The target, a DUF4265 domain-containing protein from an unclassified Massilia (possibly one domain of it): MINDKSADSKSAGMVKVFFDLEQVDGFPPVSVESLWAEKNDNGLFKIANIPFYVMGIALGDEISARLELNGELKFDSLVNSHGHSTIRMVFFELDSRDELIRKIEALGCAWEGSHEPSLIAIDVPPSADLSQILSFLSEGFSQDLFDYQEGAIRE

The starting design, a 72-residue minibinder: MRKTFKSERGRLLIAEEINGDPDRWRVTLYRLDDPDDDDPDNGRPLIEFEATREEMLTFAYIAILKVIRVER

The site centred on a stretch of the target's strands, including V90, L119 and D147 to Q149. Around it lay loops bearing F27 to V30, Y53, F92, E116 and D144, and the helical residues L94 and F141. The binder laid its helix across the site from V30 to Q149, while its strands met F92 and faced the aspartates with arginines. All structures and binding outcomes described here were computed, and none was measured.

The first variant, I62V, likely made the design a much looser binder. In the starting helix, I62 rested on the target's V90, Y148 and Q149. Valine is shorter by a single carbon, but no reliable pose emerged for this variant, so its contacts could not explain the loss.

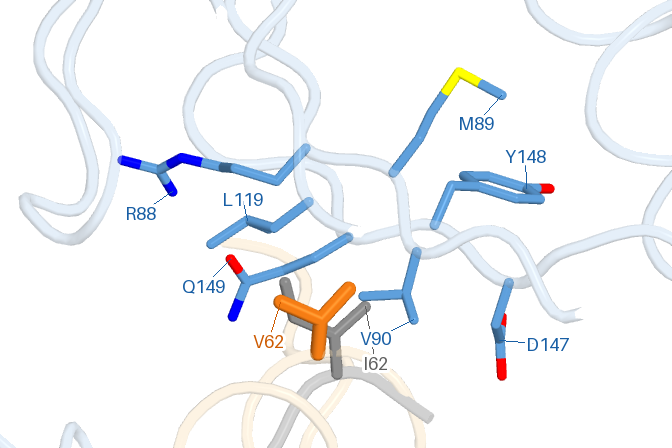
I62V near the target's V90, Y148 and Q149, with the old side chain gray, the new one orange and target residues blue. The close-ups each come from a single predicted structure, whose polar contacts are dashed; only those that persist from model to model count as bonds in the text.

The predicted outcome of E54L was a gain in binding. Early in the binder's helix, E54 had lain against the target's V30. Leucine kept that contact and reached P29 as well, and binder Y61 picked up a hydrogen bond to target Q149. A nonpolar side chain probably suited this hydrocarbon surface better than a carboxylate, which is costly to shield from water. This variant became the running best.

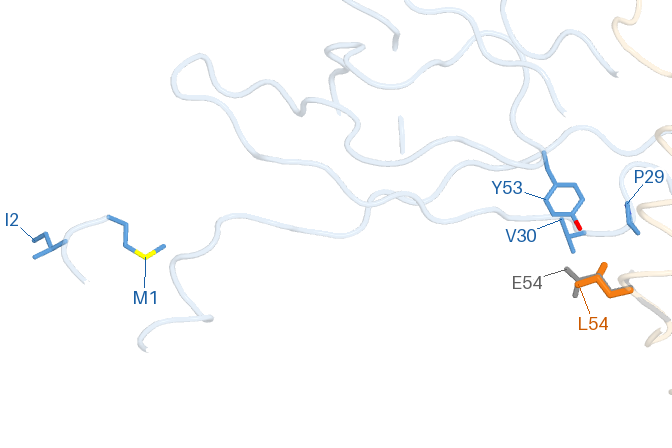
E54L beside the target's P29, V30 and Y53.

The I47V variant was predicted to lose affinity. From the binder's fourth strand, I47 spanned the target's F92 and L94, whereas valine reached only F92. A new hydrogen bond from binder R11 to the backbone of target F141 did not make up the difference. The extra carbon of isoleucine seemed to help cover this hydrophobic patch.

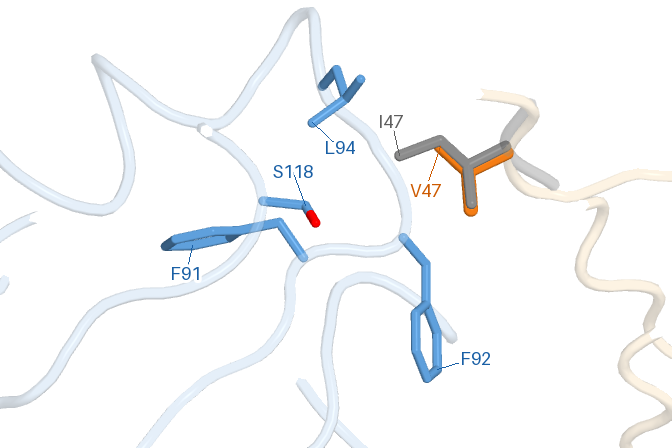
I47V with the target's F91, F92, L94 and S118.

With L46I, the modelled complex formed less readily. Both side chains touched the target's F92 and D144 from the fourth strand, so the differences lay elsewhere. Binder I47 came off target L94 and binder F59 off target S118, while binder Y61 and I62 gained contacts with target Y53 and R88. Moving the branch closer to the backbone may have disturbed the neighbouring packing.

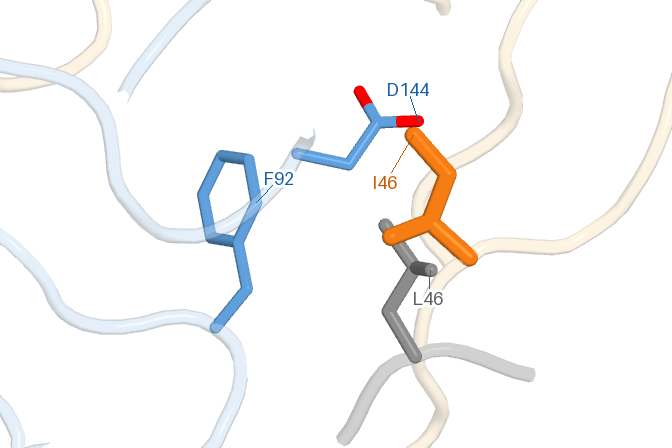
L46I next to the target's F92 and D144.

For I62V, now made with L54 in place, predicted affinity fell relative to the running best. Valine kept the target's V90 and Y148 and added R88 and M89, but it left Q149, which also lost its hydrogen bond from binder Y61. Binder R31 and Y61 made new contacts with target D144 and Y53. The smaller side chain probably filled the space less well, despite its new neighbours.

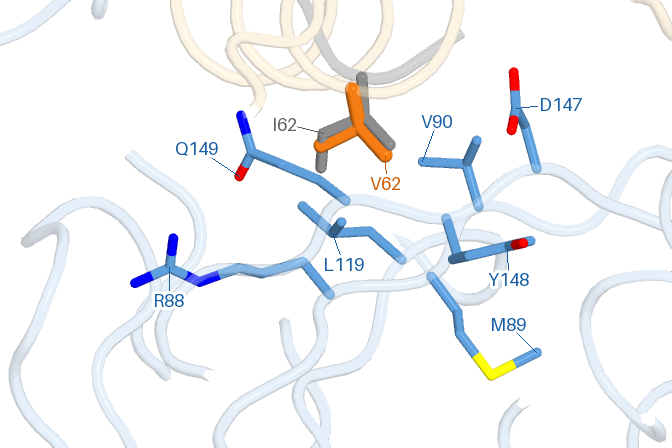
I62V among the target's R88, M89, V90, Y148 and Q149.

L54V likely made the design a tighter binder than the running best. Valine held on to the target's V30 but gave up P29, and the bond between binder Y61 and target Q149 disappeared. Neither interaction was therefore needed for a good prediction. The contacts did not show why valine beat leucine, though a compact nonpolar group may simply have sat more comfortably against V30. The design with V54 took over as the running best.

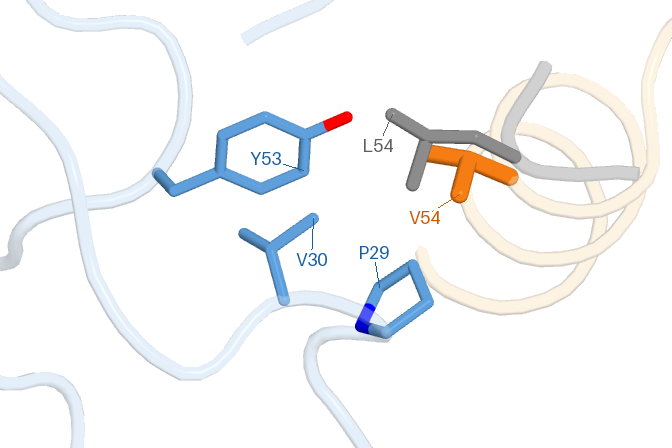
L54V beside the target's P29, V30 and Y53.

The computed outcome of I62V on this V54 background was a large loss of binding. Valine again traded the target's Q149 for R88 while keeping V90 and Y148. New contacts from binder Y61 to target Q149 and from binder R31 to target D144 did not rescue it. The swap had now fared worse whether position 54 held glutamate, leucine or valine, suggesting that the full length of isoleucine mattered in its own right.

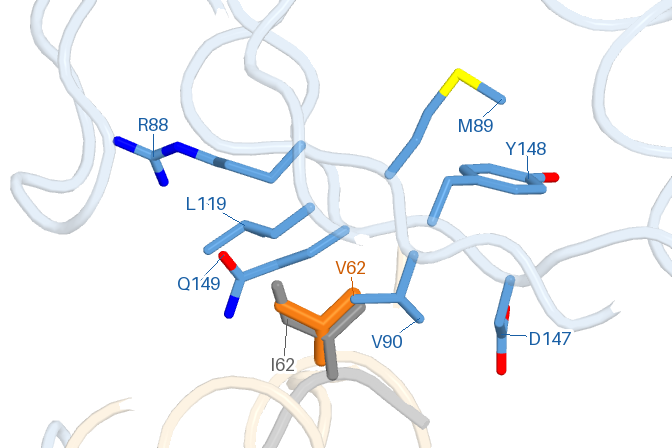
I62V with the target's R88, V90, Y148 and Q149.

The L46Y variant was expected to lose much of its affinity. Like leucine, tyrosine lay against the target's F92 and D144, and it added a hydrogen bond to D144. Those contacts gave no reason for the drop, though the ring may have been too bulky. Together with L46I, the result suggested that this position favored the particular shape of leucine.

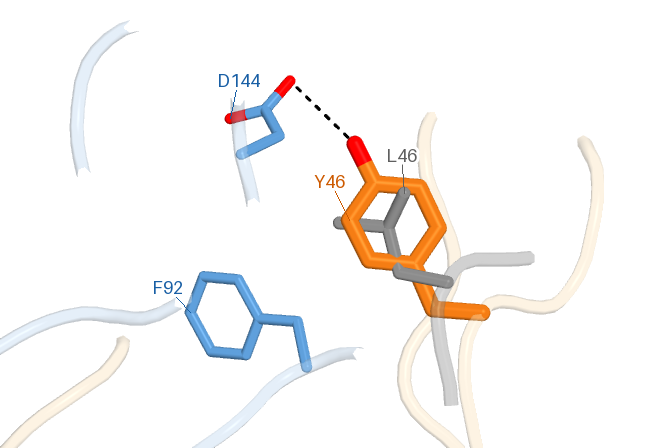
L46Y next to the target's F92 and D144.

Upon I64E, the complex was predicted to form less readily. I64, late in the binder's helix, had made no lasting contact with the target, and glutamate only grazed Q149. Yet the pose shifted. Binder R9 gained a salt bridge to target D147 and a hydrogen bond to the Y148 backbone, and binder R31 settled against target D144. Meanwhile the binder's I47, F49 and E55 lost their respective contacts with the target's L94, E116 and H115. Isoleucine may have supported the binder's own packing, or the added charge may have been unwelcome near an acidic surface.

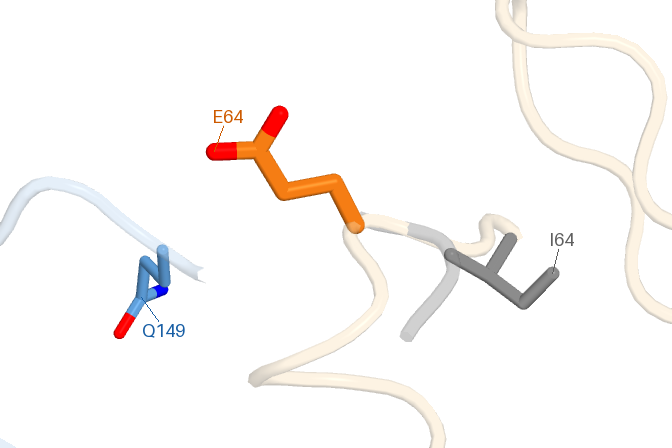
I64E and the target's Q149, with the old binder laid onto the new pose.

For the R44K variant, predicted affinity stayed about level. R44, on the fourth strand, had formed a salt bridge with the target's D144, while lysine found no steady partner. The bridge appeared dispensable, perhaps because binder R11 and R31 already paired with the same aspartate. The running best kept its arginine.

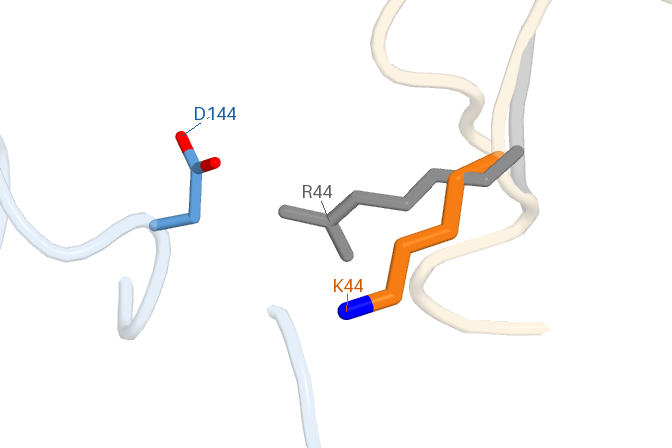
R44K and the target's D144.

F49S likely made the design a far looser binder. The ring of F49, also on the fourth strand, had leaned on the target's E116. Serine had no stable contact with the target, and binder L65, at the far end of the helix, slipped off target F27. That distant change suggested that the ring also helped hold the binder's helix in position.

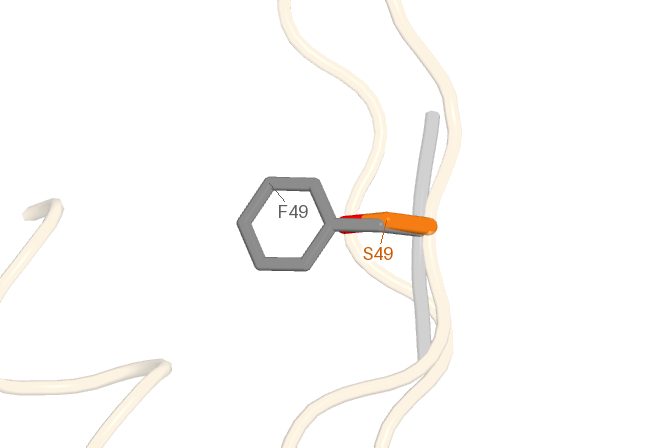
F49S, with the old binder laid onto the new pose and no target residue close enough to draw.

The modelled outcome of L57W was no real change in binding. In the helix, L57 had touched the target's F27 and P29, and tryptophan kept only P29. Binder F5 and L65 also lost F27, binder Y61 lost target P28, and binder I62 gained target D147. Either the large ring compensated for these losses or the contacts with this loop contributed little. The swap was not carried forward.

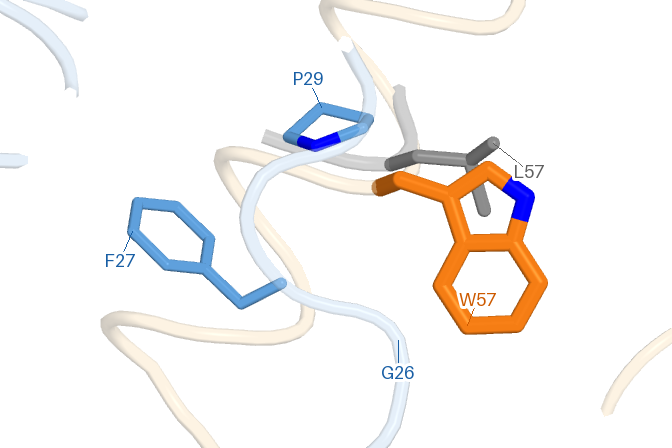
L57W beside the target's G26, F27 and P29.

The F59L variant was predicted to lose a great deal of affinity. From the middle of the helix, F59 lay across the target's V90, F92 and S118. Leucine reached only V90, and added packing between binder R31 and target D144 did not offset this. Hydrophobicity alone seemed insufficient here, where a broad, flat ring could span the surface and meet the aromatic F92.

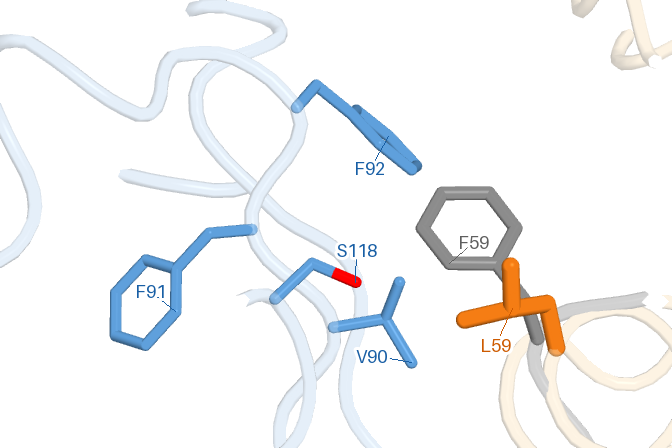
F59L with the target's V90, F91, F92 and S118.

Upon E50D, the computed complex formed about as readily as before. Both acids, on the fourth strand, merely brushed the target's E116. Shortening the side chain preserved its charge and altered little at the interface, so the running best stayed as it was.

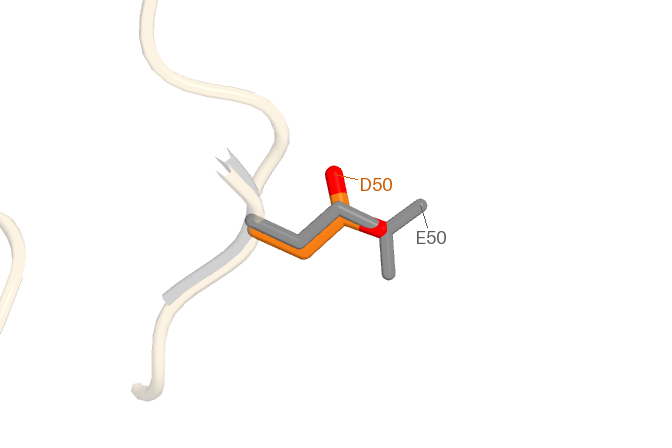
E50D, with no target residue close enough to draw.

For the R11V variant, predicted affinity fell sharply. R11, on the binder's second strand, had lain along the target's F92 and F141 while forming salt bridges with D144 and D147. Valine kept the aromatic contacts but could not pair with either acid. Binder R9 stepped in at D147 and binder R31 engaged F141, but the binder's I47, E55 and A63 lost the target's L94, H115 and F92, respectively. Arginine probably suited this spot by offering a long hydrocarbon stem to the rings and a positive tip to the acids.

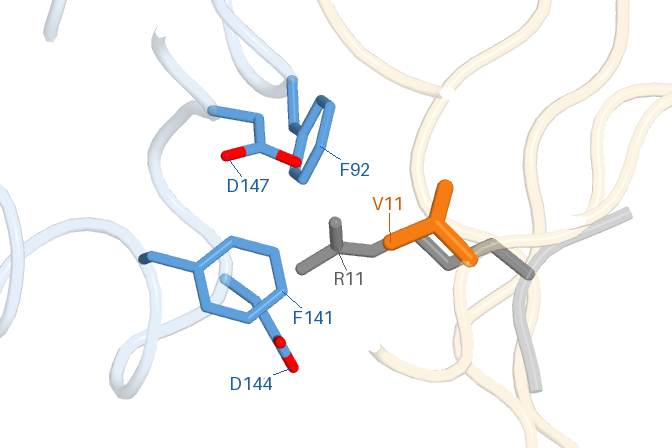
R11V among the target's F92, F141, D144 and D147.

T58S likely made the design a looser binder. Within the helix, T58 had hydrogen-bonded to the target's Y53 and packed against both Y53 and L119. Serine preserved the interactions with Y53 but lost L119, and the hydrogen bond from binder E55 to target H115 also went. Threonine's methyl group therefore seemed to contribute something the hydroxyl alone could not.

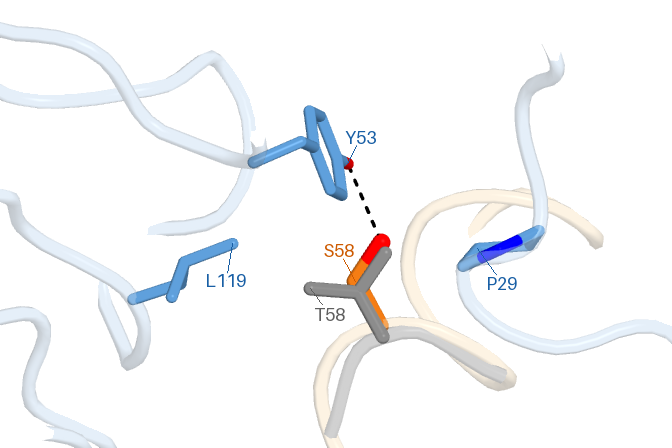
T58S with the target's P29, Y53 and L119.

The best design overall differed from the start only by E54V, reached by way of leucine. It was predicted to bind far better than the starting design, with a confidently modelled interface.

Its sequence: MRKTFKSERGRLLIAEEINGDPDRWRVTLYRLDDPDDDDPDNGRPLIEFEATRVEMLTFAYIAILKVIRVER

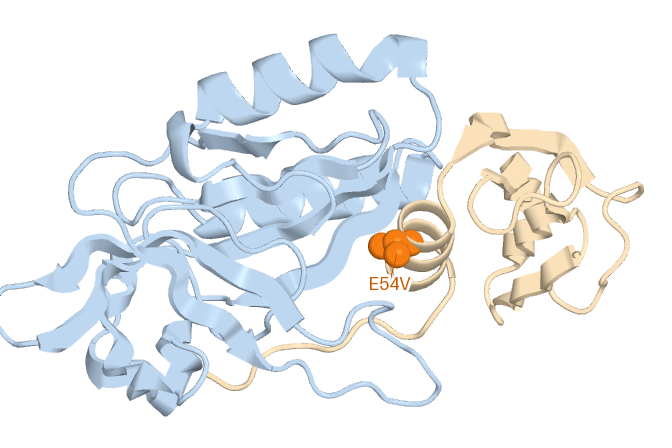
The whole final complex, with the target pale blue, the binder pale orange and the side chain changed by E54V as orange spheres.

For this target, the predictions favored close hydrophobic cover of V90 and F92, with an aromatic ring at binder position 59 and full-length isoleucines at 62 and 47, the latter reaching target L94. They also favored leucine at 46, phenylalanine at 49, and threonine at 58 to engage both Y53 and L119 of the target. Arginine at binder position 11 appeared to anchor the target's D144 and D147, while position 54 did best with a compact nonpolar residue against target V30.

Binder positions 44, 50 and 57 each tolerated the swap tried there without a predicted gain. The predictions argued against trimming the side chains at 11, 47, 49, 58, 59 and 62, placing isoleucine or tyrosine at 46, and putting glutamate at 54 or 64. New hydrogen bonds and salt bridges were a poor guide on their own, since they repeatedly appeared in variants predicted to bind more weakly.